# Designing a nanobody against amicyanin

The target is amicyanin from Nitrosocosmicus, possibly just one domain of the protein.

Target sequence: MTINRGDKLIWVNKDFGIHTVTENQGLFGSKALRPDQTFEFTFENAGTYDYHCKLHPEMVGKIIVN

Starting nanobody, numbered sequentially along the chain: QVQLVESGGGLVQAGGSLRLACIASGRTDSIDAMAWFRQAPGKEREFVAAIIFSGDSTYYGESVKGRFTISRDNAKNTVYLQMNRLKPEDTAVYFCAAHEDGVIIGLNPKDFDFWGQGTQVTVSS

Predicted complex (target, then binder):
Amino acid sequence: MTINRGDKLIWVNKDFGIHTVTENQGLFGSKALRPDQTFEFTFENAGTYDYHCKLHPEMVGKIIVN
Amino acid sequence: QVQLVESGGGLVQAGGSLRLACIASGRTDSIDAMAWFRQAPGKEREFVAAIIFSGDSTYYGESVKGRFTISRDNAKNTVYLQMNRLKPEDTAVYFCAAHEDGVIIGLNPKDFDFWGQGTQVTVSS
């Protein structure tokens, strides 16, 4: 997913189970998200941010900030 | 297959209030968030407020925080924007937008899949 500096993203846990949004180098991270809980983060700096779920490490994502 | 219809716009004096409504129809079961944007003449479309249907979390643009309230009724097909303490700077066409089912929701116009026709709000001094 590609965004610009200053943009905010909102993650929504739509699953029955618990997930996290955890950036691979620790730049941001959520607490455990129960169903329907959200995590928000505002990206102030350009770069590539890879993230995963701590409970399901195969669940990965990427944010590209221009 | 989703239609959004705004209502409630009009002319109001500074300091006054308006309540906008947006009714969604068609295939609405995939809609997971709705938002209001506004556009003044010669300006880009600006984020005003959003409500995430999961848990009813709300988000506001800085220029309206504390004055505007977004809400959703129990039928889940209608969202409202209560606009209080209106200023001439709030004069714009207000657009309803809807986000189709996803895990990540951005708050820019490009992140919304469906749009209403807009309703004019004019705040006189």

All structures and binding effects here are computational predictions, with no experimental measurements behind them.

## CDR2 and CDR3 beside target K8

Does Y59N affect how the nanobody binds the target? It seems to: predicted binding improves. In CDR2, the tyrosine rests against target I10 and E40, whereas asparagine forms hydrogen bonds with target K8 and E40. A small amide probably suits these two charged neighbours better than an aromatic ring does. Y59N is kept, and this design becomes the reference, the best so far, on which the next trial builds.

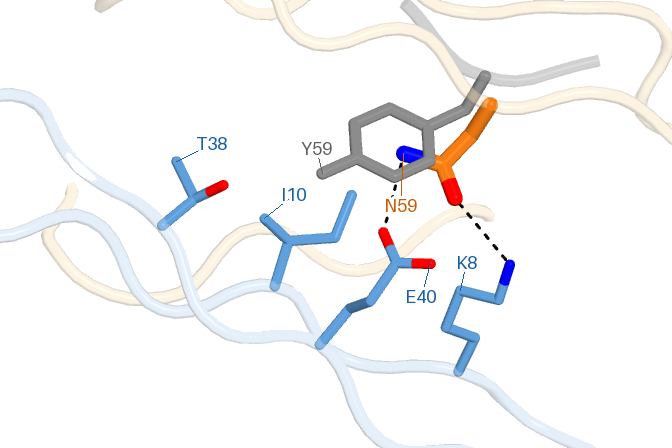
Y59N beside target K8, I10, T38 and E40, with the old side chain in gray, the new one in orange and the target's residues in blue. These views use one predicted model apiece and draw its polar contacts as dashes; the text goes by what most predictions agree on, which may be fewer bonds.

Is G106M a gain-of-affinity substitution? No, predicted affinity is about the same. The CDR3 glycine only grazes target K8 and L9, while methionine lies against target M1, I3, D7 and L9. Binder I52 also reaches target V12, and binder L107 gains a backbone hydrogen bond to target K8. These additions bring no net benefit, perhaps because a nonpolar side chain covers the charged D7 without offering it a partner. The reference keeps G106.

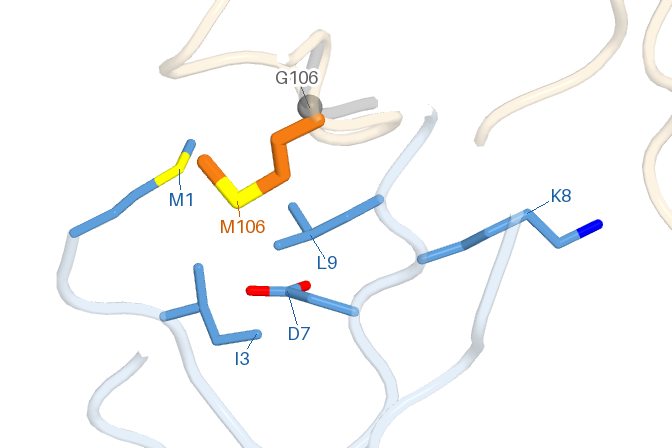
G106M with target M1, I3, D7, K8 and L9.

Is the L107V variant an improvement over the reference? No, it is predicted to be a large step backward. This CDR3 leucine nestles against target K8 and I10, and with valine the complex has no reliable modelled arrangement. Valine is shorter and branches closer to the backbone, so it may fail to fill the same space. L107 stays.

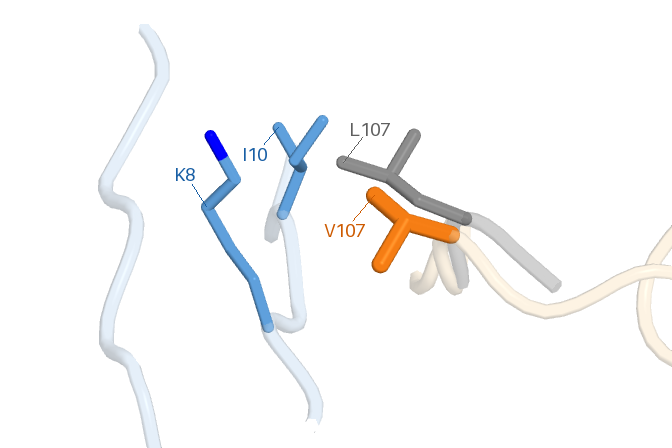
L107V with target K8 and I10.

Is complex formation favoured or disfavoured by G106L? Neither; the prediction is essentially unchanged. Leucine replaces the glycine's faint contacts with packing on target M1, I3, D7 and L9, and binder I52 and L107 gain the same contacts as with methionine. There is evidently room here, but hydrophobic bulk alone seems to earn nothing. The reference stands.

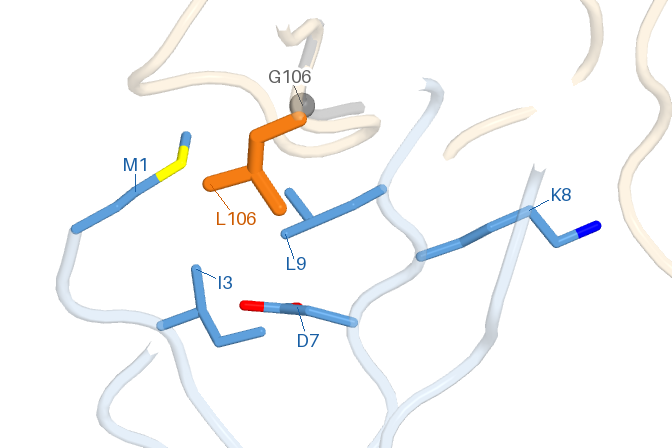
G106L with target M1, I3, D7, K8 and L9.

## CDR3 around target D7

Does D101T+G106N change how the nanobody binds? It appears to: computed binding is stronger. Position 101 in CDR3 only brushes target K14, before and after. N106, unlike glycine, hydrogen-bonds to target D7 and packs against D7 and L9, and binder N108 now leans on D7 too. Binder L107 gains its backbone bond to target K8, binder I52 shifts from target I10 to V12, and binder S54 loses its packing on target D36.

The amide gives D7 a partner that methionine and leucine could not, which is a plausible source of the gain. However, neither substitution is tested alone, and removing the charge at 101 may also matter. Both enter the reference.

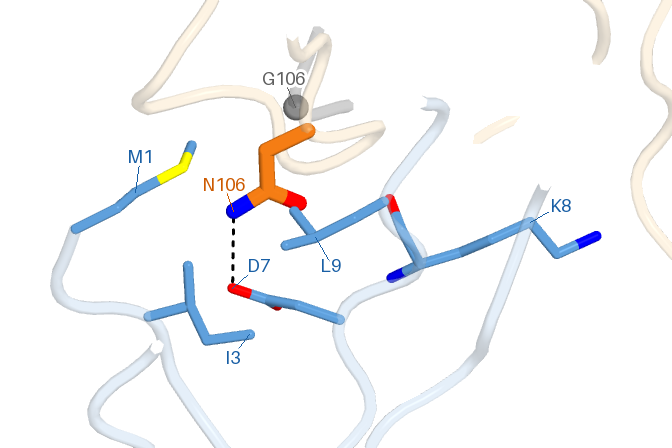
G106N with target M1, I3, D7, K8 and L9.

Does N108I raise affinity? No, predicted affinity falls sharply. The CDR3 asparagine hydrogen-bonds to target D7 and rests against it, while isoleucine hardly reaches it. CDR2 contacts also shuffle: binder I52 returns from target V12 to I10, S54 regains packing on target D36, and N59 loses touch with target I10. The likeliest cause is that isoleucine has no side-chain donor for the D7 carboxylate. N108 is retained.

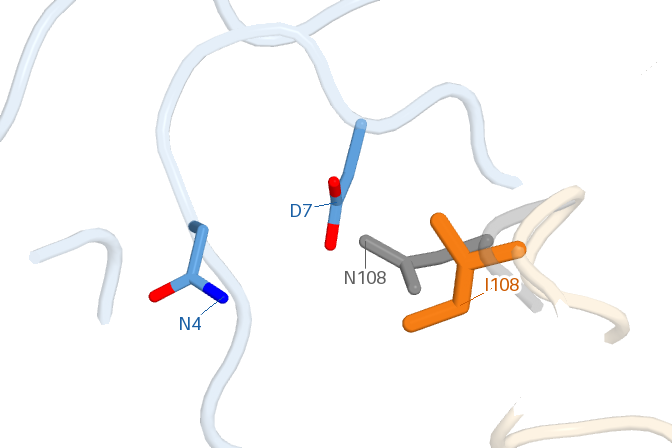
N108I with target N4 and D7.

Does the T101I+N108P variant improve on the reference? No, it is predicted to be much worse. Binder T101 has only a glancing contact with target K14, but N108 bonds to target D7. The variant gives no trustworthy pose from which to read new contacts. Proline cannot donate that bond and also constrains the backbone, though T101I could share the blame. Neither is kept.

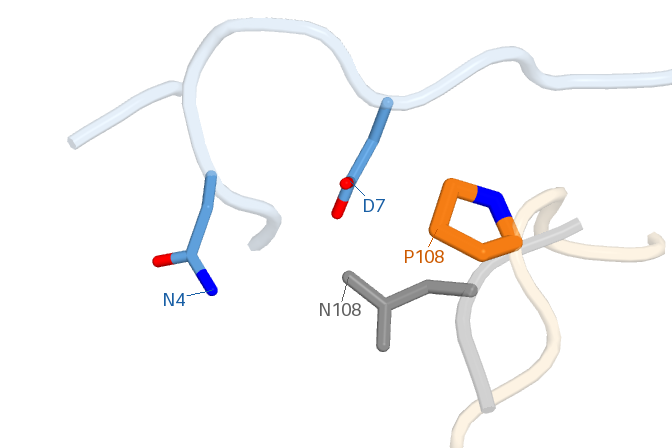
N108P with target N4 and D7.

## CDR2 and the backbone pairing of CDR3

Does G55N favour or disfavour the complex? It favours it, according to the prediction. The CDR2 glycine scarcely meets target D36, whereas asparagine hydrogen-bonds to target T38. Next door, binder S54 trades its bond to the D36 side chain for one to that residue's backbone, and packs against it. Binder I52 moves from target V12 to I10, which binder N59 no longer touches. An amide pairing with the polar T38 probably helps seat this loop. G55N joins the reference.

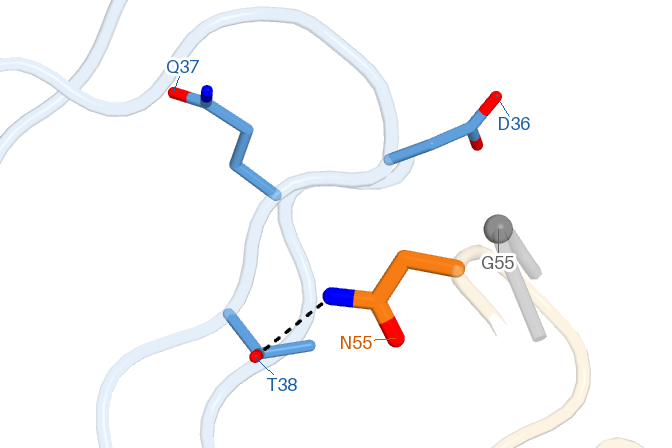
G55N with target D36, Q37 and T38.

Does I105Y+L107W have an effect on binding? It seems to: predicted binding weakens greatly. In the reference, these CDR3 residues pair backbone to backbone with the target, I105 with I10 and L107 with K8, and the leucine side chain covers both target residues. No dependable pose emerges for the variant. Two large rings may crowd this close pairing, but their effects cannot be separated here. Both are discarded.

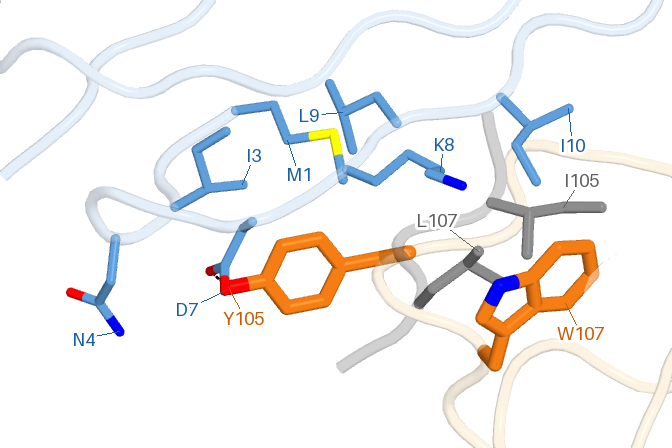
I105Y+L107W with target M1, I3, N4, D7, K8, L9 and I10.

Is L107Y a substitution that gains affinity? No, computed affinity drops steeply. In place of leucine's backbone bond to target K8 and its packing on K8 and I10, tyrosine yields no credible bound arrangement. Since the smaller valine also fares badly, the site appears to need leucine's particular size and shape. The reference keeps it.

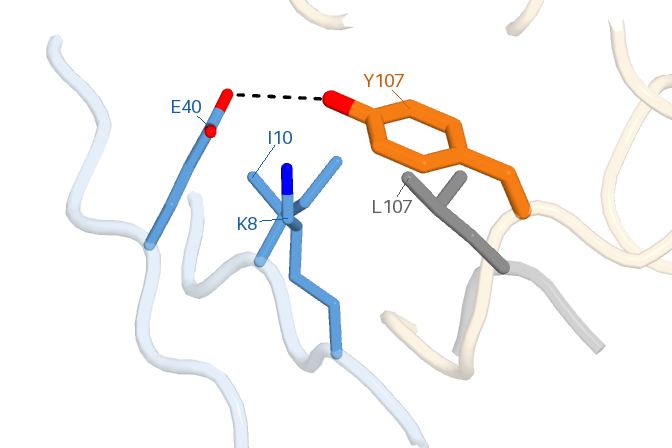
L107Y with target K8, I10 and E40.

Is the N59L variant better than the reference? No, the prediction is a major setback. Asparagine's hydrogen bonds to target K8 and E40 give way to marginal contact, and packing on target I10 passes from binder I52 to binder I105. Leucine is close to asparagine in size, so the loss points to polarity. Taken with the original tyrosine, this suggests that position 59 does best when it bonds to both charged residues. N59 remains.

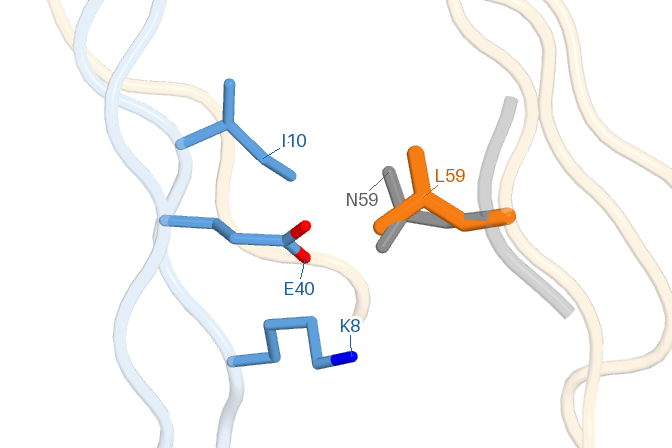
N59L with target K8, I10 and E40.

## The D36 side and the flanks of CDR3

Is complex formation helped or hindered by N55G+G102Y? It is strongly hindered in the prediction. Restoring glycine at 55 removes the bond to target T38 and leaves a faint touch on D36. In CDR3, Y102 only skims target K14, as glycine does. Binder S57 picks up a bond to T38, but binder S54 loses its bond to the D36 backbone, and binder D111 comes near the like-charged target D7. Undoing G55N probably explains part of the loss; the tyrosine's share is unknown. The reference is unchanged.

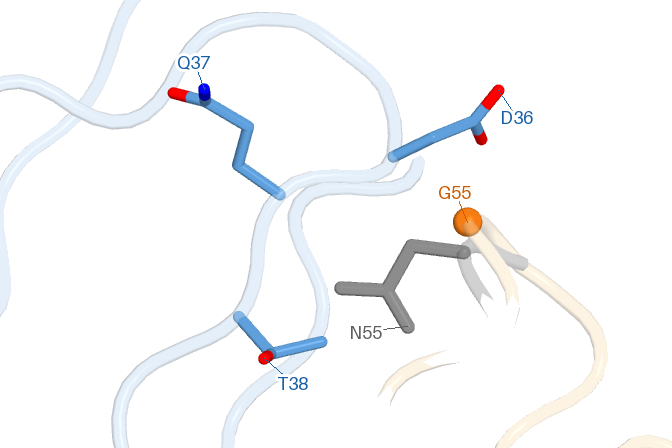
N55G with target D36, Q37 and T38.

Does S54I alter how the nanobody binds? It doesn't appear to: predicted binding is about level. The CDR2 serine touches target D36 and bonds to its backbone, while isoleucine packs on target V12 and D36. Binder N55 takes over the bond to the D36 backbone, and the backbone of binder G102 bonds to target K14. These gains may offset the lost hydroxyl. The reference keeps serine.

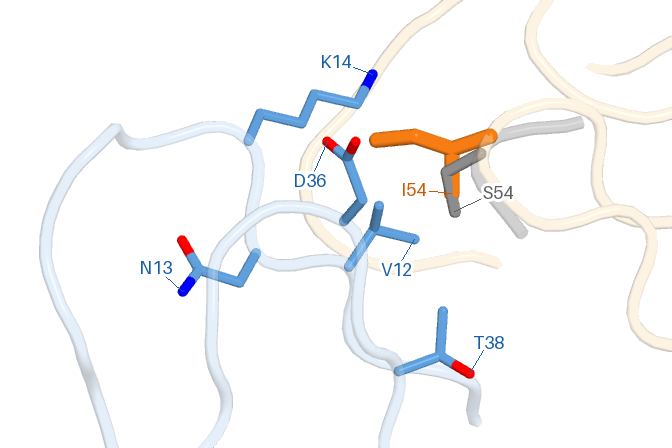
S54I with target V12, N13, K14, D36 and T38.

Does S54Y bring a gain in affinity? No, it greatly reduces modelled affinity. Tyrosine gives up serine's hydrogen bond and spreads across target V12, K14 and D36. Binder N55 and G102 gain the same bonds as with isoleucine, but this time N55 loses its bond to target T38. The larger ring may push that neighbour out of place, at a cost the extra packing cannot repay. S54 stays.

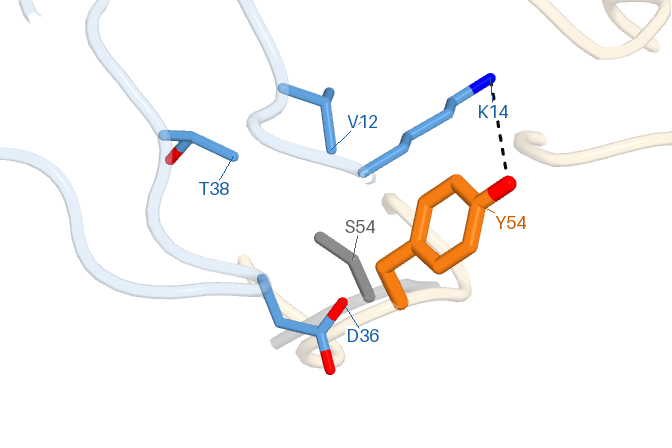
S54Y with target V12, K14, D36 and T38.

Does the N55R+N108Y variant outperform the reference? No, it is predicted to fall far behind. It replaces two hydrogen-bonding asparagines, N55 at target T38 and N108 at target D7, and no convincing pose results. Arginine and tyrosine can both donate hydrogen bonds, but may be too long for these spots. Either substitution could be responsible, and neither is carried forward.

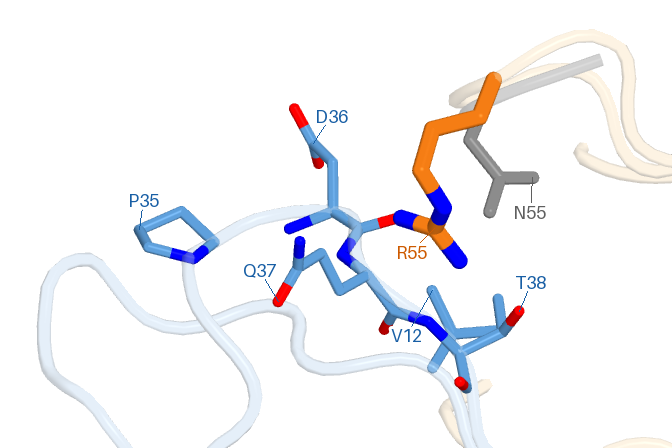
N55R laid onto the reference's pose, with target V12, P35, D36, Q37 and T38.

Does D111Q favour or disfavour formation of the complex? It disfavours it, with weaker predicted binding. The CDR3 aspartate makes only a slight contact with target M1, and glutamine makes no consistent contact at all. So small a change in contacts does not explain the loss; an effect on loop shape or overall charge is possible. D111 is kept.

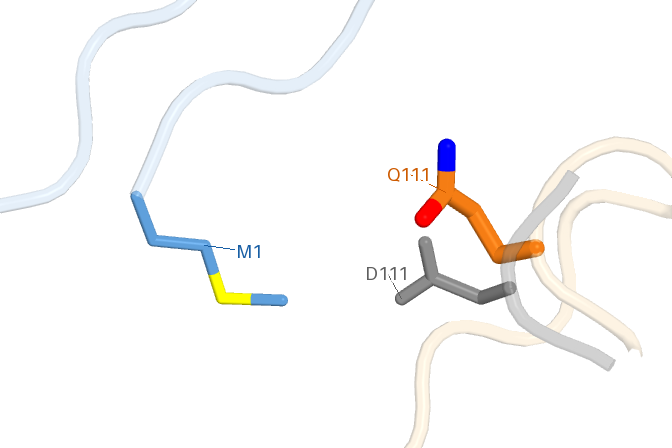
D111Q with target M1.

## What amicyanin wants from a binder

The best design carries G55N+Y59N+D101T+G106N. It is predicted to bind far better than the starting nanobody, and its interface is modelled with confidence.

Final sequence: QVQLVESGGGLVQAGGSLRLACIASGRTDSIDAMAWFRQAPGKEREFVAAIIFSNDSTNYGESVKGRFTISRDNAKNTVYLQMNRLKPEDTAVYFCAAHETGVIINLNPKDFDFWGQGTQVTVSS

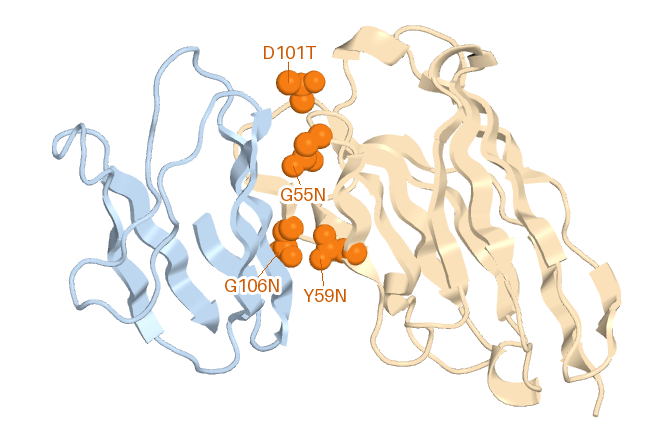
The final complex, with the target in pale blue, the binder in pale orange and the side chains that differ from the start as orange spheres.

The predictions favour a CDR3 that runs alongside a target strand, with the backbones of binder V103, I105 and L107 bonded to target V12, I10 and K8. Hydrophobic side chains accompany this pairing: binder I104 against target M1, L9 and W11, binder I52 against target I10, and binder L107 against target K8 and I10. Leucine is preferred at 107 over every replacement tried. Binder D32 in CDR1 adds a salt bridge to target K14, although no trial tests its worth.

Around this core, the predictions favour short amides that hydrogen-bond to polar target residues: binder N59 to K8 and E40, N55 to T38, and N108 to D7. Binder N106 also bonds to D7, but its benefit is seen only together with T101. Position 54 accepts serine or isoleucine, and position 111 prefers aspartate to glutamine.

They argue against nonpolar replacements at binder positions 59 and 108, valine or aromatic rings at 107, and tyrosine at 54. Extra contact is not enough in itself: methionine or leucine at 106 covers more of the target with no predicted gain.